The target is a phosphotyrosine protein phosphatase I domain-containing protein from Pseudomonadota: MKNVLILCTGNSARSVLGEGLVHHLGAGRFRALSAGSKPMGRVNPFALETLAAHGMALPEARSKSWDEFAKPDSPPIDFVFTVCDSANNEECPYFPGPGVRAHWGIEDPSHVAGDDAAKRAAFELAYQKLRRKVEAFVALDLDALPAAELKQALTDIGKLD

The starting design is a helical minibinder of 86 residues: DELLDLWEEFRDWFREEYEDKEKAKKILDKLKKYLEKNPDEFSENLKELLKRYEENPDDLNEPYYFDVYENFFDLAERVEKRRKSQ

Here is the predicted structure of the unmutated complex.
Amino acid sequence: MKNVLILCTGNSARSVLGEGLVHHLGAGRFRALSAGSKPMGRVNPFALETLAAHGMALPEARSKSWDEFAKPDSPPIDFVFTVCDSANNEECPYFPGPGVRAHWGIEDPSHVAGDDAAKRAAFELAYQKLRRKVEAFVALDLDALPAAELKQALTDIGKLD
Amino acid sequence: DELLDLWEEFRDWFREEYEDKEKAKKILDKLKKYLEKNPDEFSENLKELLKRYEENPDDLNEPYYFDVYENFFDLAERVEKRRKSQ
């Protein structure tokens, strides 16, 4: 079982969508985790609603600091994916483990102006973009890829639209 | 800094005391007073959120408070960056 840590600033929207996708699409192979550099402390209800509507419910979702994964006794992290530009540009702590990093940035659905319908549409779009990346990721034959090729494959997945 | 202190009050309320809506209202009242003195610092979105609060202070839901958090966070970041640039 490999540990996948999804990062964004608030750990409330995009990284929760990513965690839910890895949890369900990577079941049996990957353990999904998420964290933030400046966590909101609460998960955006549209993120949970969007996941549930797709059968990707994540009842244990929590907005939390990335420091929870940087302790000496923290579980080793195999993959670190940033889903927002600010988290990608921030100085993150050391996470124990291989920590193969890639940037899977998407637009912030929580800043979309408008009514609940506009926000739901923005979260659905973010979900679909992240789903394409996670589907490509779980399809990788990790045992067959050398480290440099794995890093490049993860980078190419981040460029999927 | 009055605004940054107010931001920390809102952030802490949102994270740890969310059910205490009377405390949230006191923070929003102070933010409205700050807006009256400093209108050019506020985004249009945050002004609209404060207008909704003024018009219907008891008809606000969880998505509303998430919107306030996001826009207040952005304001606090801008103010903090200006201070570091001076």

The site draws mainly on two stretches of the target. One runs from K38 to F46, a loop carrying M40 and R42 that leads into a helix. The other runs from S110 to K119. The binder meets them chiefly with helices 1 and 4.

Every structure here is predicted, and every verdict on binding is computed from those models rather than measured. Each variant is built on, and compared with, the best design so far, called the template.

What happens with F14→Q in helix 1 and Y69→M in helix 4? Predicted affinity falls sharply, and both edits are dropped. In the template, both rings lie against the target's M40, and F14 also meets its R42. The variant has no reliable placement on the target. Losing aromatic cover around the methionine is a plausible cause, though the two edits cannot be separated.

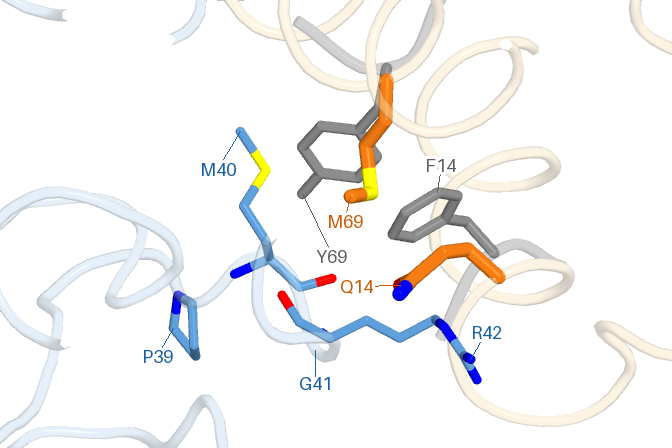
F14→Q and Y69→M beside target residues P39 to R42, with old side chains in gray, new ones in orange and the target's residues in blue. Dashes in these pictures mark polar contacts in a single prediction; some don't hold up in repeat predictions, and the text doesn't count them.

What does E62→D, in helix 4, do? The variant scores above the template and takes its place. Glutamate forms a salt bridge with the target's R42 and rests on its P45, while the shorter aspartate loses the bridge and only grazes the proline. Meanwhile, binder R15 gains a backbone hydrogen bond to R42. Releasing the target's arginine may let it settle against helix 1.

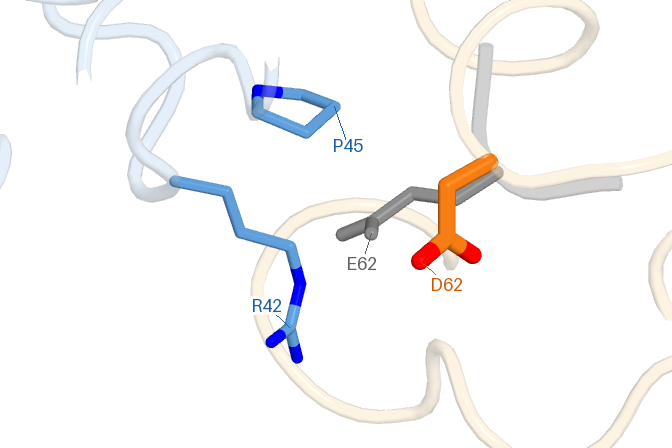
E62→D with the target's R42 and P45.

How do F66→M and E77→D, both in helix 4, fare together? They score far below the template and are discarded. Binder F66 lies across target M40, R42, V43, N44 and P45, and binder E77 pairs with target K38. After the edits, no dependable binding arrangement emerges. A flexible methionine may be a poor substitute for the broad ring, or aspartate may be too short to reach the lysine, or both.

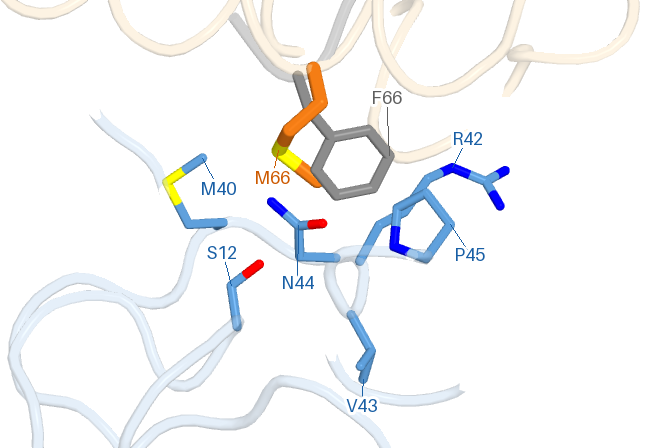
F66→M among the target's S12, M40 and R42 to P45.

What about R15→I in helix 1 with D67→S in helix 4? This variant is predicted to bind much more weakly, so the template stays. Binder R15 hydrogen-bonds to the backbone of target P39, besides its backbone bond to R42, and binder D67 forms a salt bridge with target K119. The new complex is too uncertain to read. Isoleucine has no polar group to offer the target's loop, but this pair alone cannot assign blame.

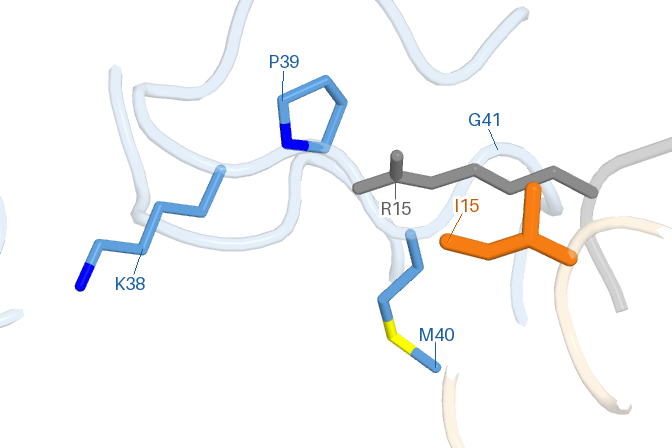
R15→I next to target residues K38 to G41.

How does the design respond to R15→Q in helix 1 and E70→S in helix 4? Predicted affinity rises, and both edits enter the template. Glutamine hydrogen-bonds to the backbones of target P39 and M40, leans on M40 and keeps the backbone bond to R42. Serine only brushes the target's M40, S110 and H111, giving up glutamate's packing and its hydrogen bond to S110, but it also removes a negative charge close to target D108. Elsewhere, binder N45 gains a hydrogen bond to the backbone of target H111, and binder N61 gains one to target D116. Better bonding to the loop and less repulsion could both contribute.

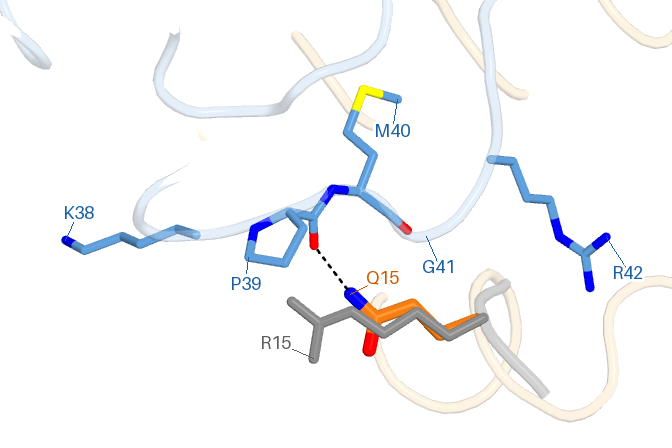
R15→Q alongside target residues K38 to R42.

What follows from S70→H, in helix 4? The variant scores far below the template, and serine stays. Locally, histidine makes fuller contact, pressing on target M40, S110 and H111 and hydrogen-bonding to S110. Yet the binder loses the hydrogen bonds from N45 and N61, along with Q15's backbone bond to target R42. A bulky side chain here may prop the surfaces apart, gaining nearby contacts at the expense of distant ones.

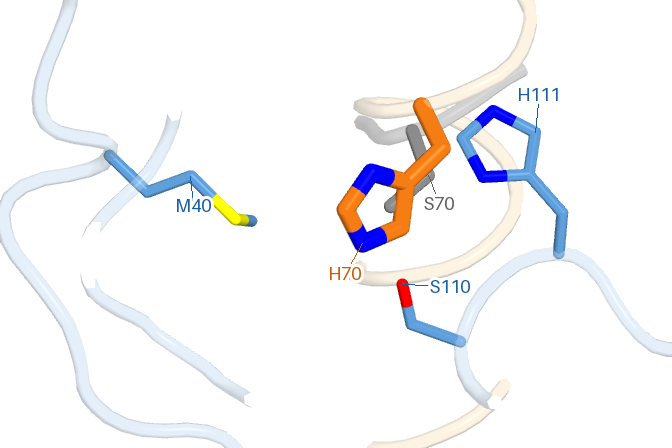
S70→H with the target's M40, S110 and H111.

And S70→L with D74→I, a turn apart on helix 4? Predicted affinity drops steeply, and neither edit is kept. Leucine sits against the target residues that serine only brushes. Isoleucine still touches target H111 but cannot make aspartate's hydrogen bond to it. The bonds from binder N45 and N61 vanish again, which fits the idea that position 70 has little room, although the second edit may share the cost.

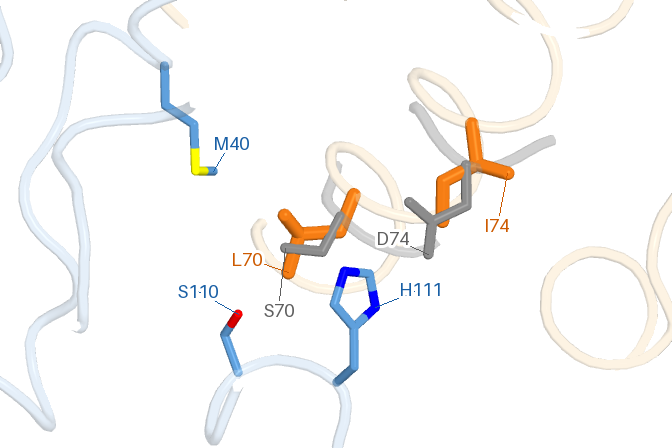
S70→L and D74→I near the target's M40, S110 and H111.

What comes of F14→L and Q15→M, neighbors in helix 1? The pair is predicted to bind far more weakly and is set aside. In the template, these positions hold the target's P39, M40 and R42 through packing and hydrogen bonds. The variant finds no convincing position. Leucine lacks the flat ring and methionine lacks the amide, so hydrophobic character alone seems insufficient for this loop.

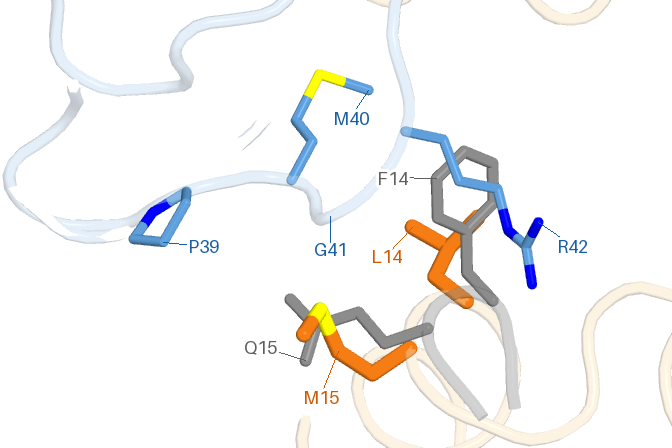
F14→L and Q15→M by target residues P39 to R42, with the variant laid onto the earlier design's pose.

Where do D74→E and E77→M, in helix 4, leave the design? It scores far below the template, which stands. The longer glutamate at 74 still contacts and hydrogen-bonds to target H111. Methionine at 77 hardly reaches target K38, and the salt bridge is gone. That lost charge pair is the most visible explanation, but the extra length at 74 could also matter.

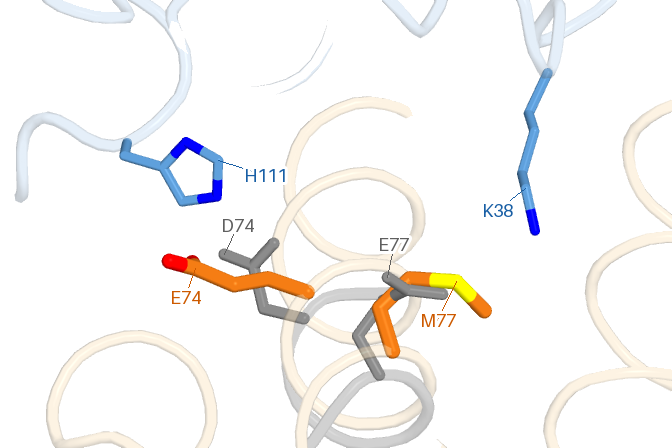
D74→E and E77→M with the target's K38 and H111.

What is the effect of F73→L, in helix 4? Predicted affinity falls, so phenylalanine remains. Its ring rests against the target's T9 and K38, whereas leucine makes no lasting contact with the target. The ring's greater reach is probably what lets it span the gap.

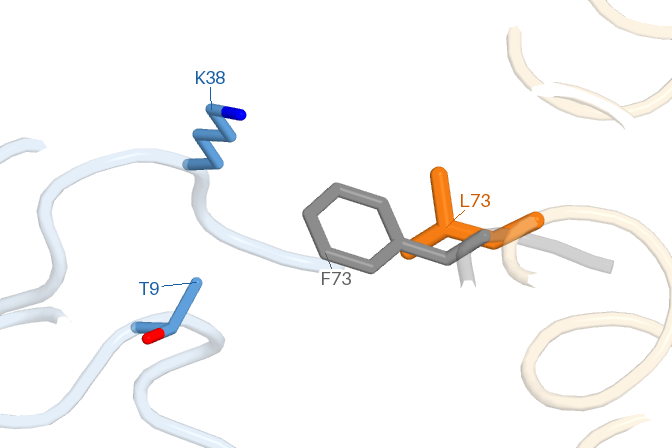
F73→L beside the target's T9 and K38.

How does F14→Y, in helix 1, compare? It scores far below the template and is rejected. Phenylalanine nestles against target M40 and R42 and makes a backbone hydrogen bond to R42. With tyrosine, the binder cannot be placed with any certainty. Since the only addition is a hydroxyl, the tip of the ring may sit somewhere too tight, or too poorly suited to a polar group, to accept it.

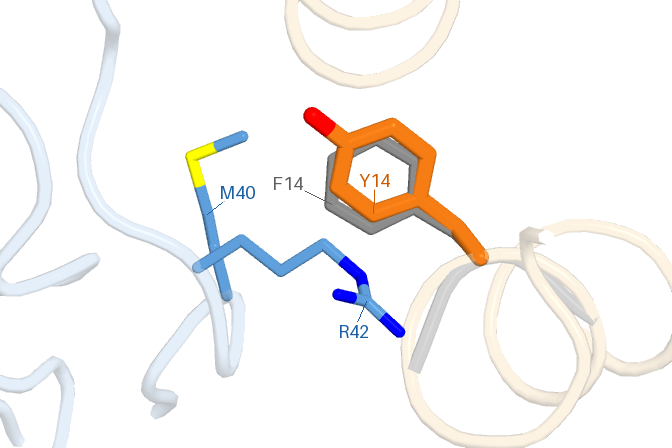
F14→Y near the target's M40 and R42, with the variant superimposed on the earlier design's pose.

What happens with Y18→W, in the loop after helix 1, and Y69→S in helix 4? The variant is predicted to bind more weakly and is not carried forward. Tryptophan lies on target R42 as tyrosine does, but serine retains little of Y69's contact with target M40. Binder Q15 picks up contact with target G41, while binder F14 and Q15 lose their backbone bonds to R42 and binder P63 leaves target P45. Either edit could be shifting how the target's loop is seated.

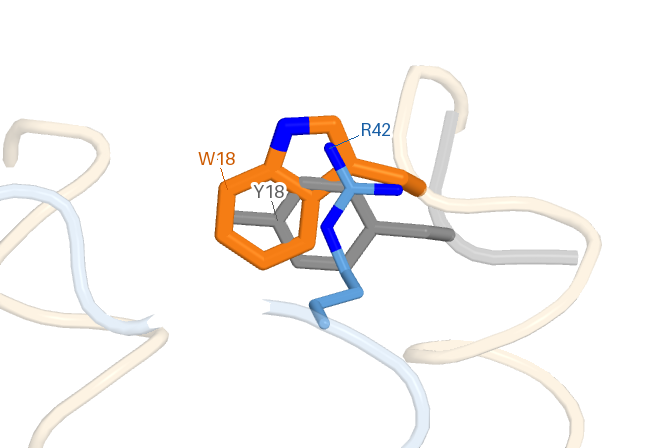
Y18→W next to the target's R42.

What does D67→S, in helix 4, do on its own? Predicted affinity rises sharply, and this becomes the template. Aspartate's packing and salt bridge with target K119 give way to a hydrogen bond from serine to the backbone of target V112. In helix 3, binder N45, E48 and L49 all come to rest on target A113. The smaller residue seems to let this target loop draw closer, which may be worth more than the charge pair. The result also points to R15→I as the likely problem in the earlier pairing, although the template has changed since then.

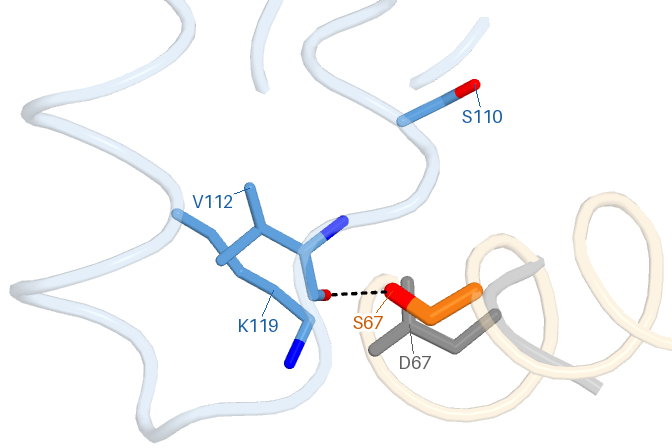
D67→S among the target's S110, V112 and K119.

How do F14→Y and E16→L, both in helix 1, turn out? They score far below the template, and both are dropped. Binder F14 is in close contact with target M40 and R42, while binder E16 only skims R42. The variant yields no trustworthy complex. Tyrosine alone has the same effect on the previous template, making it the likelier cause and leaving the role of leucine unknown.

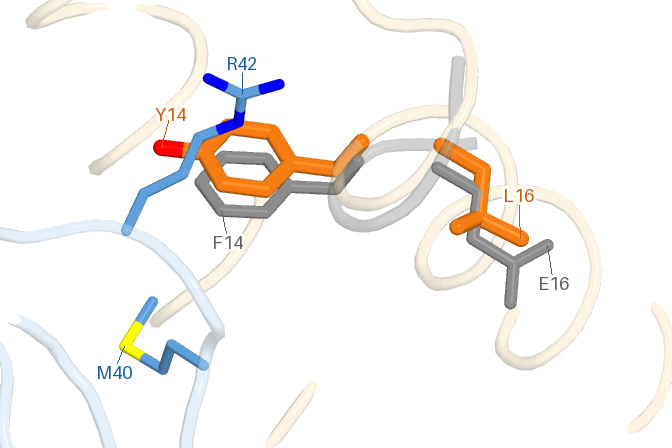
F14→Y and E16→L with the target's M40 and R42.

What about Y64→F, in helix 4? Predicted affinity is essentially unchanged, and the template keeps its tyrosine. That residue makes only glancing contact with target K119, and phenylalanine has no consistent partner on the target. At this edge of the interface, the hydroxyl appears to matter little.

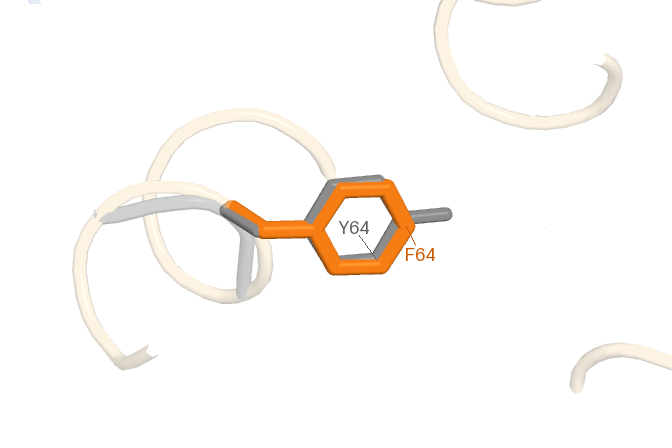
Y64→F, with no target residue near enough to be drawn.

What does F66→N, in helix 4, do? The variant is predicted to bind much more weakly, and the edit is discarded. Phenylalanine spans target M40 and R42 through P45. With asparagine, the binder adopts a different pose, in which that residue merely grazes target A147. A small polar amide apparently cannot replace a ring that helps fix where the binder sits.

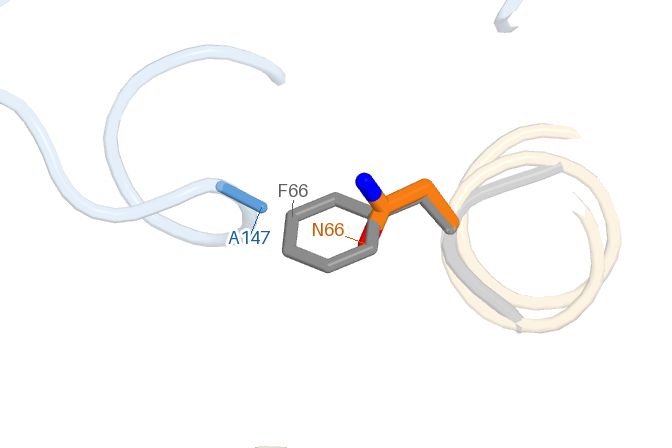
F66→N near the target's A147, with the old binder laid onto the new pose.

The best design overall carries R15→Q, E62→D, D67→S and E70→S. It scores far above the starting design, and its interface is predicted with confidence.

Its sequence is: DELLDLWEEFRDWFQEEYEDKEKAKKILDKLKKYLEKNPDEFSENLKELLKRYEENPDDLNDPYYFSVYSNFFDLAERVEKRRKSQ

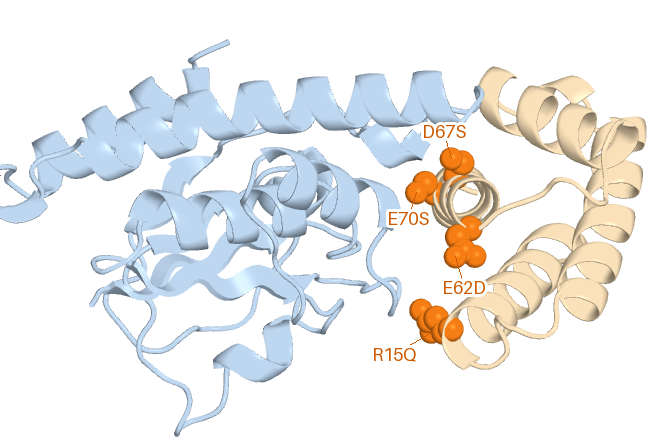
The whole final complex, with the target in pale blue, the binder in pale orange and the side chains that differ from the start as orange spheres.

Against this target, the predictions favor a set of aromatic rings around the loop bearing M40 and R42. Single edits support phenylalanine at binder positions 14 and 66, and also at 73, which reaches the target's T9 and K38. Binder Y18 and Y69 complete that surface, though they are tested only in paired edits. At binder position 15, the models favor a side chain that can hydrogen-bond to the loop's backbone, as glutamine does.

Facing the target's S110 to A113, the predictions favor small polar residues. In the final model, binder S67 bonds to the backbone of target V112 and binder S70 to target S110, while helix 3 closes onto target A113. Binder N71 and D74 hydrogen-bond to target H111, and binder E77 pairs with target K38. D74 and E77 look worth keeping, again on evidence from paired edits.

The things to avoid in the binder are trading the central rings for smaller side chains, adding a hydroxyl at 14, placing bulk at 70 and, probably, putting a negative charge near target D108. A salt bridge need not be preserved for its own sake: at binder positions 62 and 67, predicted affinity rises when one is given up and a hydrogen bond involving backbone appears.